# Nanobody design against a Bacillaceae DUF2247 family protein

Target, a DUF2247 family protein from Bacillaceae (possibly one domain of it): MKVSLDTFKENGVKYDWKTLYAGLKLDLIKRSDIVNFAVEFLTKHPGANNQNVVQLAWGDDDLDYENLLENILKESFSQDLNFDTEAWQLEKRKWRFAVLTNLKIKYQNNFEELLNRTC

Starting nanobody, numbered sequentially along the chain: QVQLVESGGGSVQAGGSLRLSCAASGTISSLLLMGWFRQAPGKEREGVAALLISSGSAYYADSVKGRFTVSLDNAKNTVYLQMNSLKPEDTALYYCAAIGPPKTKSLGDSGYNYWGQGTQVTVSA

Predicted complex (target, then binder):
């Protein structure tokens, strides 16, 4: 199941490169959303020279998206990349919220019907 | 190897319109992005608009949304910036810029690697 970054926008959840990386590690983020985020970043920050961001914006099928995001995080945030640490729990919770939100929307009638039948 | 030449700058009163042109030497389809940037005296350069060449998708800075439109004429290798409802704070030197193929490891630079010389836009109150 892939979840659009629009879920974050529509619910006032802030997201950045860390959020994108968490989404990739969890297999929840759309590649097109990574590409579009990179395009926006390059235009907002033209003096921020980062070849990893440029490669993401090209969006080729054969790119190592995980490695590119890791390089961005190391350079831009000095981020610890151990995804199992508590430093990543906030980003994981954002994706859990997004998944649940999309499941409620997608199956709202079926979810309510199922609850009624299990009474 | 891509050269960008801006034109269409000038002076206009507030509320007026201008259309900037950016002519690219060579085939524009080899570029990833073409964007418009501006720099007012004493301020940092800021992104105004950008166009993803492959799809025609456009990005606009919040300060110009609804007033500026970026477009592409492939036959003329030219990107346009239509600027409507101009305000004095739009006064700046406007640059066309592009991101080309990622083959170039420019000397410590990445991102927008081709720049024009700039064209002045002056909006009087």
């Amino acid at each position: 199941m892939k979840v659009s970054l629009d879920t974050f926008k529509e619910n006032g959840v802030k997201y950045d490169w860390k959020t994108l990386y968490a989404g990739l590690k969890l297999d929840l983020i759309k590649r097109s959303d990574i590409v579009n985020f990179a395009v926006e970043f390059l235009t907002k920050h033209p003096g921020a020279n980062n070849q990893n961001v440029v490669q993401l914006a090209w969006g080729d099928d054969d790119l190592d998206y995980e490695n590119l995001l890791e390089n961005i995080l190391k350079e831009s945030f000095s981020q610890d990349l151990n995804f199992d640490t508590e430093a990543w729990q906030l980003e994981k919770r954002k994706w859990r919220f997004a998944v649940l939100t999309n499941l409620k929307i997608k199956y709202q009638n079926n979810f309510e019907e199922l609850l009624n039948r299990t009474c | 190897q891509v050269q960008l030449v801006e034109s269409g700058g000038g002076s206009v009163q507030a509320g007026g319109s201008l259309r900037l042109s950016c002519a690219a030497s060579g085939t524009i389809s080899s570029l990833l992005l073409m964007g418009w940037f501006r720099q007012a005296p004493g301020k940092e350069r800021e992104g105004v608009a950008a166009l993803l060449i492959s799809s025609g998708s456009a990005y606009y800075a919040d300060s110009v949304k609804g007033r500026f439109t970026v477009s592409l004429d492939n036959a003329k290798n030219t990107v346009y910036l239509q600027m409507n409802s101009l305000k004095p704070e739009d006064t700046a030197l406007y640059y066309c810029a592009a991101i080309g193929p990622p083959k170039t490891k420019s000397l410590g630079d990445s991102g927008y690697n081709y720049w024009g010389q700039g064209t002045q836009v002056t909006v009087s109150a």

All structures and binding changes here are computed predictions, not laboratory measurements.

Round 1. S106K replaces a CDR3 serine that has no steady contact with the target. This replacement in the binder is predicted to leave binding about as it is. The variant has no reliable pose, so the lysine's role is unclear. The starting design remains the incumbent.

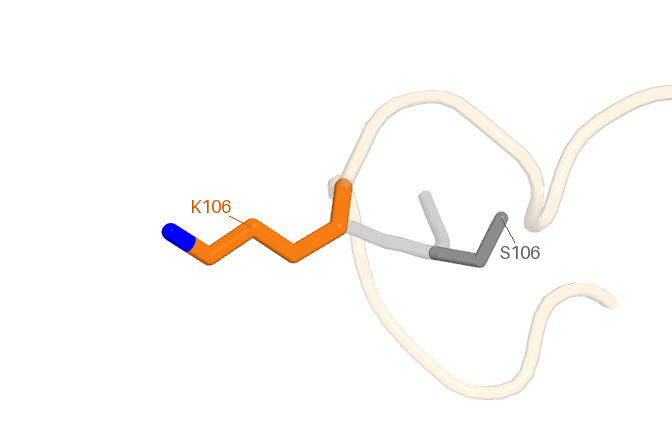
S106K laid onto the earlier pose, with the old side chain gray and the new one orange; target residues, blue in the close-ups, are too distant to be drawn here. Only one of the repeated predictions is pictured each time, with dashes for its possible hydrogen bonds; only those that persist from model to model count as bonds in the text.

Round 2. L32Y changes a CDR1 leucine resting on target W58, and G111D a CDR3 glycine that grazes target V54. Predicted binding strength seems lower than for the incumbent, and the pair is dropped. The variant cannot be placed with confidence. A charge beside the nonpolar valine may be costly, but either replacement could be responsible.

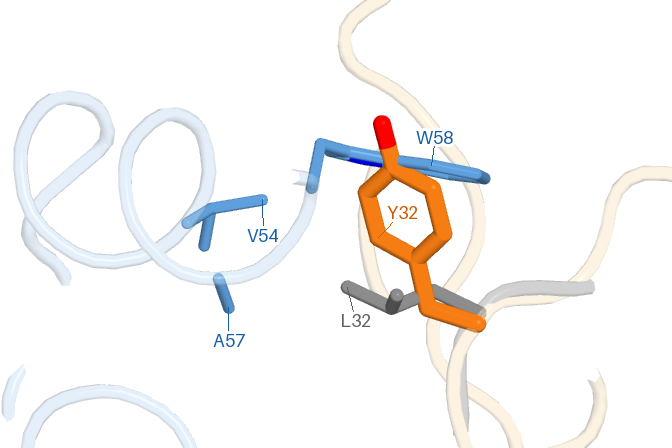
L32Y laid onto the earlier pose, with target V54, A57 and W58.

Round 3. L33R alters a CDR1 leucine lying against target L42, while Y112E alters a CDR3 tyrosine that brushes target L42 and P46. Binding after these replacements is predicted to be weaker, so neither is kept. No dependable pose emerges. Both put charges by a hydrophobic surface, which probably compensates poorly for the water they must shed.

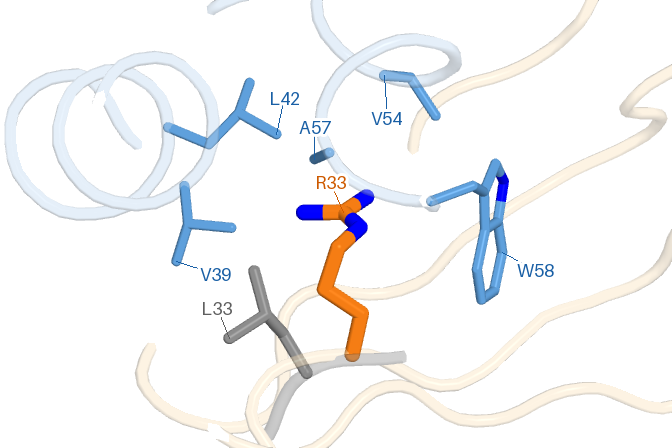
L33R with target V39, L42, V54, A57 and W58.

Round 4. In CDR3, D109Y replaces an aspartate with no steady target contact, and Y112W enlarges the ring that brushes target L42 and P46. Summary for the pair: a large predicted improvement, and a new incumbent. Y109 lies against target V54 and W58, while W112 packs against L42 and P46 and hydrogen-bonds to the L42 backbone. The pose shifts, bringing binder F37 onto target T43 and binder P102 off target W58. Better coverage of nonpolar surface likely helps, though the credit cannot be divided.

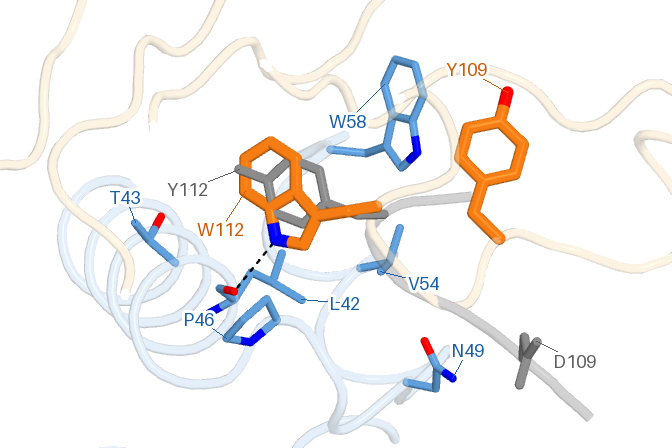
D109Y and Y112W with target L42, T43, P46, N49, V54 and W58.

Round 5. L33I reshapes the leucine now resting on target V39, and W112S removes the ring that engages target L42 and P46. Together, these replacements in the binder are predicted to weaken binding greatly, and the incumbent stays. The variant adopts a different pose, with I33 against target W58 and S112 only grazing it. Losing the tryptophan's packing and hydrogen bond is a plausible cause, although the isoleucine may contribute.

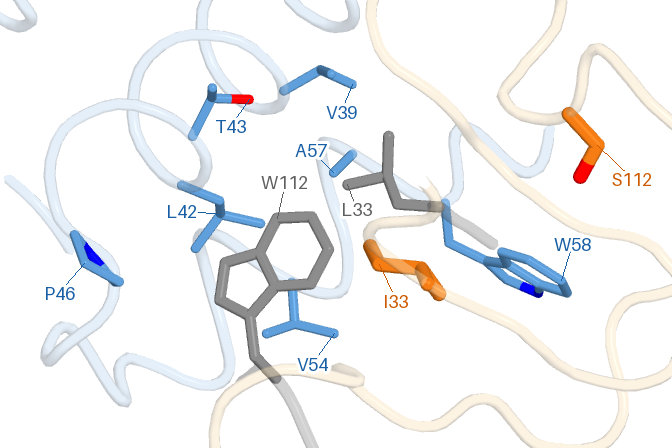
L33I and W112S with target V39, L42, T43, P46, V54, A57 and W58.

Round 6. L32F puts an aromatic ring in place of the CDR1 leucine touching target A57 and W58. Predicted binding strength seems higher than for the incumbent, and L32F is carried forward. F32 keeps both contacts and adds target V54, suggesting that its broad face covers this hydrophobic patch better. Binder S110 gains a hydrogen bond to target N49 and packing against N50 and Q51. Meanwhile, binder Y109 leaves target V54 and W58, and binder I99 leaves target L42.

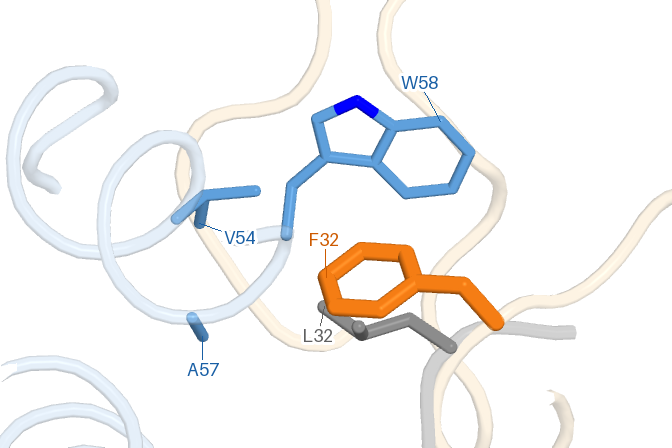
L32F with target V54, A57 and W58.

Round 7. Y59N shrinks a CDR2 tyrosine spanning target E40, T43 and K44, and L107Q changes a CDR3 leucine that skims target Q51. Modelled binding after the two is weaker, so both are discarded. N59 touches target V39 and E40 but misses T43 and K44, and Q107 has no steady partner. Binder Y109 regains target V54, but binder A50, P101 and S110 lose packing on target T43, W58 and N50, respectively. The missing ring may explain the decline, though it is not tested alone.

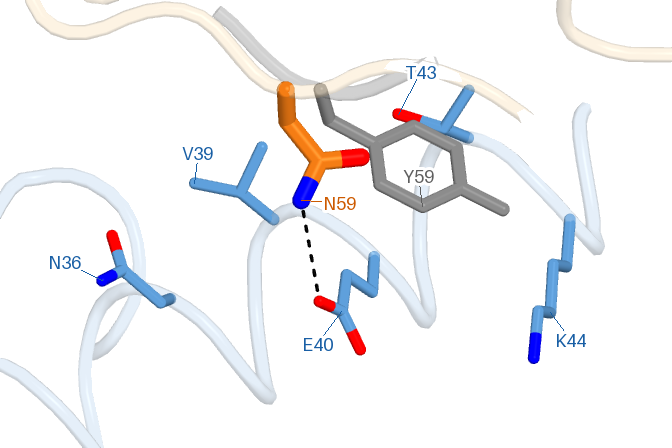
Y59N with target N36, V39, E40, T43 and K44.

Round 8. S110P replaces a CDR3 serine that lies along target N49, N50 and Q51, hydrogen-bonding to N49 and, backbone to backbone, to N50. Summary for S110P: a neutral change in predicted binding, leaving the incumbent in place. Proline loses N49 but keeps the backbone bond and the packing on N50 and Q51, while binder P102 gains target V54. The serine hydroxyl appears dispensable.

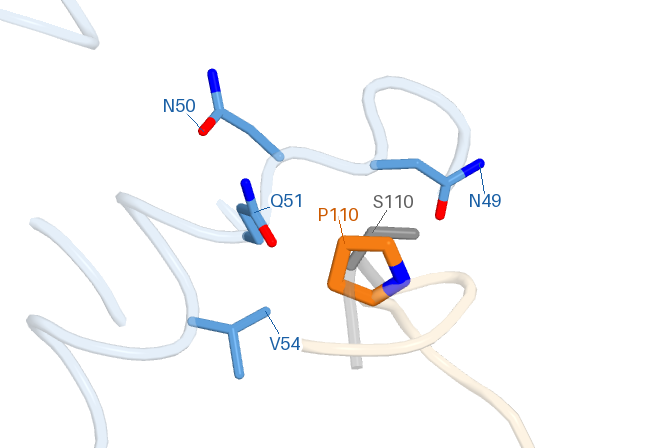
S110P with target N49, N50, Q51 and V54.

Round 9. S110N puts an amide at the same position along target N49 to Q51. This replacement in the binder is expected to leave binding much as it is, and serine is retained. Asparagine touches all three residues and keeps the N50 backbone bond, without the bond to N49. As with proline, the main chain seems to matter more than the side chain.

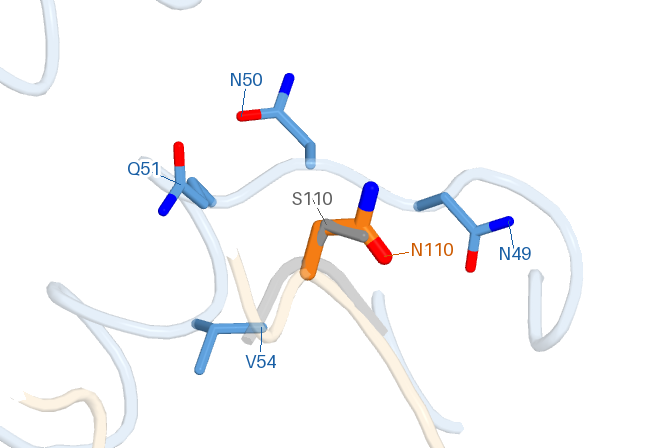
S110N with target N49, N50, Q51 and V54.

Round 10. L52F enlarges a CDR2 leucine in faint contact with target V35, V39 and A57, and L107E adds a charge where the binder skims target Q51. Predicted binding strength seems far lower than for the incumbent, which stays. F52 presses on target V39, E107 still only skims Q51, and binder G47 gains a backbone hydrogen bond with target T43. However, binder A50 and P101 lose their packing on target T43 and W58. The ring may nudge the binder out of position, but the glutamate could also be at fault.

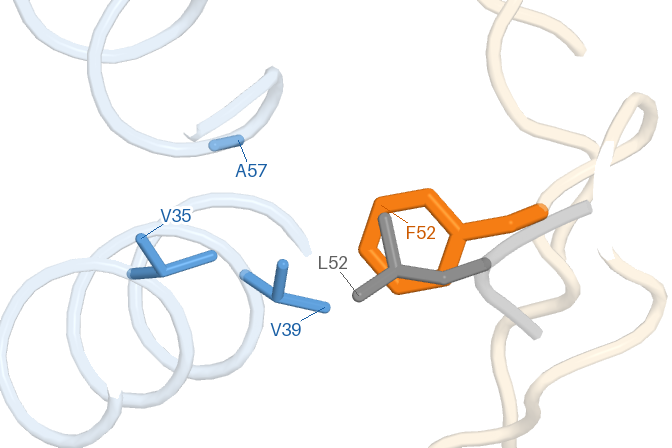
L52F with target V35, V39 and A57.

Round 11. L33W replaces the CDR1 leucine on target V39, and P101Y the CDR3 proline on target W58. Binding after this pair is predicted to be much weaker, and both are rejected. The variant finds no reliable pose. Two large rings may crowd existing contacts, and removing proline may loosen the loop.

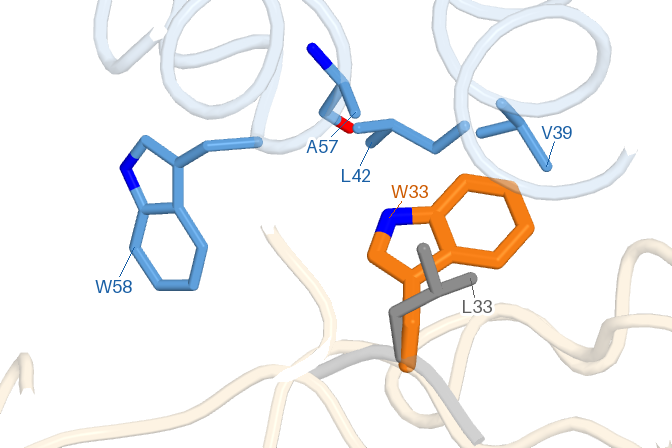
L33W laid onto the earlier pose, with target V39, L42, A57 and W58.

Round 12. P102E replaces a CDR3 proline nestled against target Q55 and W58. Summary for P102E: a large predicted setback, so proline stays. The model cannot settle on a pose. Glutamate brings a charge to the target's tryptophan and lacks proline's backbone constraint, and either could disrupt the fit.

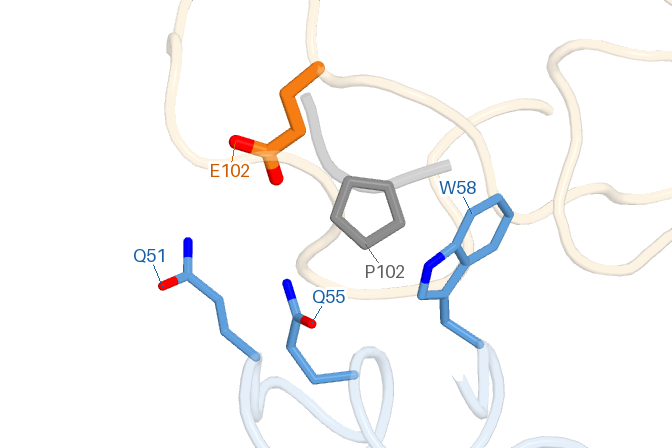
P102E laid onto the earlier pose, with target Q51, Q55 and W58.

Round 13. A50L enlarges a CDR2 alanine that sits against target T43. This replacement in the binder is predicted to weaken binding sharply and is not kept. No trustworthy pose results. The space against the target helix probably fits a methyl group but not a leucine.

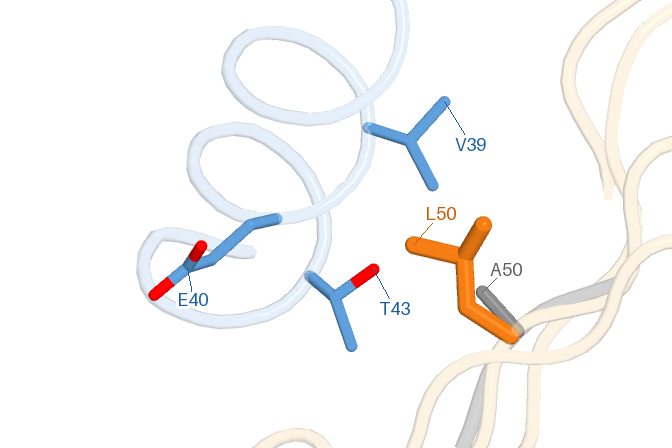
A50L laid onto the earlier pose, with target V39, E40 and T43.

Round 14. G108L adds a side chain to a CDR3 glycine whose backbone hydrogen-bonds to target Q51. Predicted binding strength seems level with the incumbent, so glycine remains. L108 preserves the bond and packs against Q51, while binder P101 loses target W58. The gain and loss may cancel.

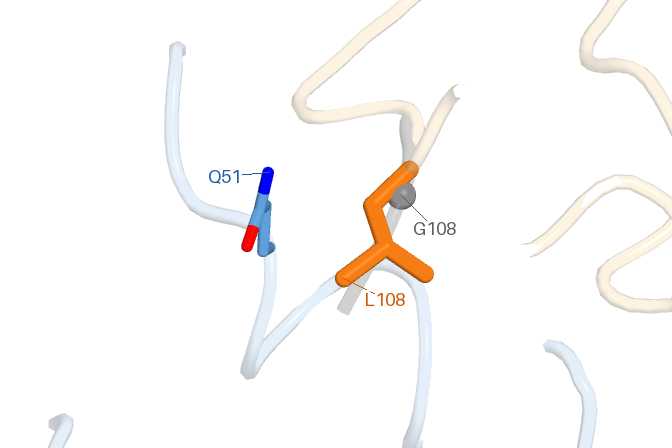
G108L with target Q51.

Round 15. G111Y places a ring where a CDR3 glycine grazes target A48 and V54. Computed binding after G111Y is weaker, and the incumbent stands. Y111 touches target L42, A48, N49 and V54, and binder L33 gains target L42, but binder S110 loses its backbone bond to target N50. The added bulk may displace the loop at a cost the extra packing cannot repay.

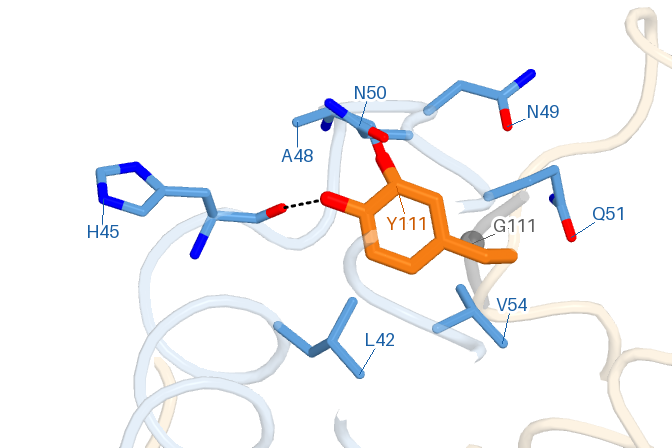
G111Y with target L42, H45, A48, N49, N50, Q51 and V54.

The best design carries L32F, D109Y and Y112W. It has a confidently modelled interface and is predicted to bind far better than the starting nanobody.

Final sequence: QVQLVESGGGSVQAGGSLRLSCAASGTISSLFLMGWFRQAPGKEREGVAALLISSGSAYYADSVKGRFTVSLDNAKNTVYLQMNSLKPEDTALYYCAAIGPPKTKSLGYSGWNYWGQGTQVTVSA

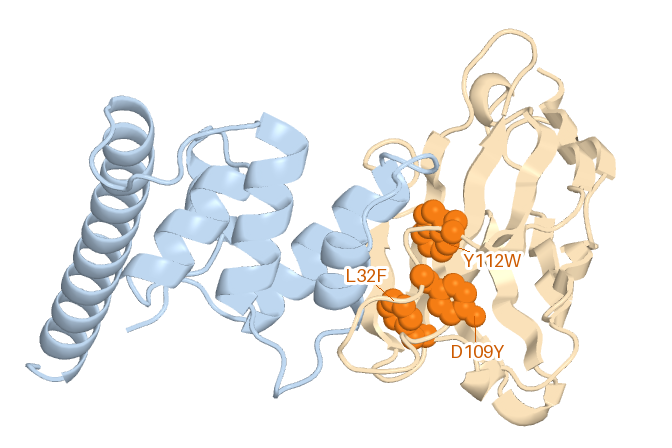
The whole final complex, with the target pale blue, the binder pale orange and side chains that differ from the start as orange spheres.

The predictions favor aromatic cover on two nonpolar parts of the target. Binder F32 covers target V54, A57 and W58, with binder P101 and P102 also against W58. Binder W112 covers target L42 and P46 and hydrogen-bonds to the L42 backbone, while framework F37 and W115 also meet P46. Y109 arrives with W112 but ends without clear packing, so its own value is uncertain.

Along the target helix from V39 to K44, the predictions favor keeping the binder's leucine at 33, small alanine at 50 and broad tyrosine at 59, although 33 and 59 are only changed in pairs. Target N49, N50, Q51 and Q55 offer hydrogen bonds to CDR3, mostly through the backbone of binder S106, G108 and S110, which may be why these positions tolerate the side chains tried.

The changes to avoid, by these predictions, are added bulk at binder 50 or 111, glutamate in place of P102, and probably charges facing the hydrophobic patches. Extra contacts alone do not ensure stronger predicted binding, particularly when they come at the expense of existing ones.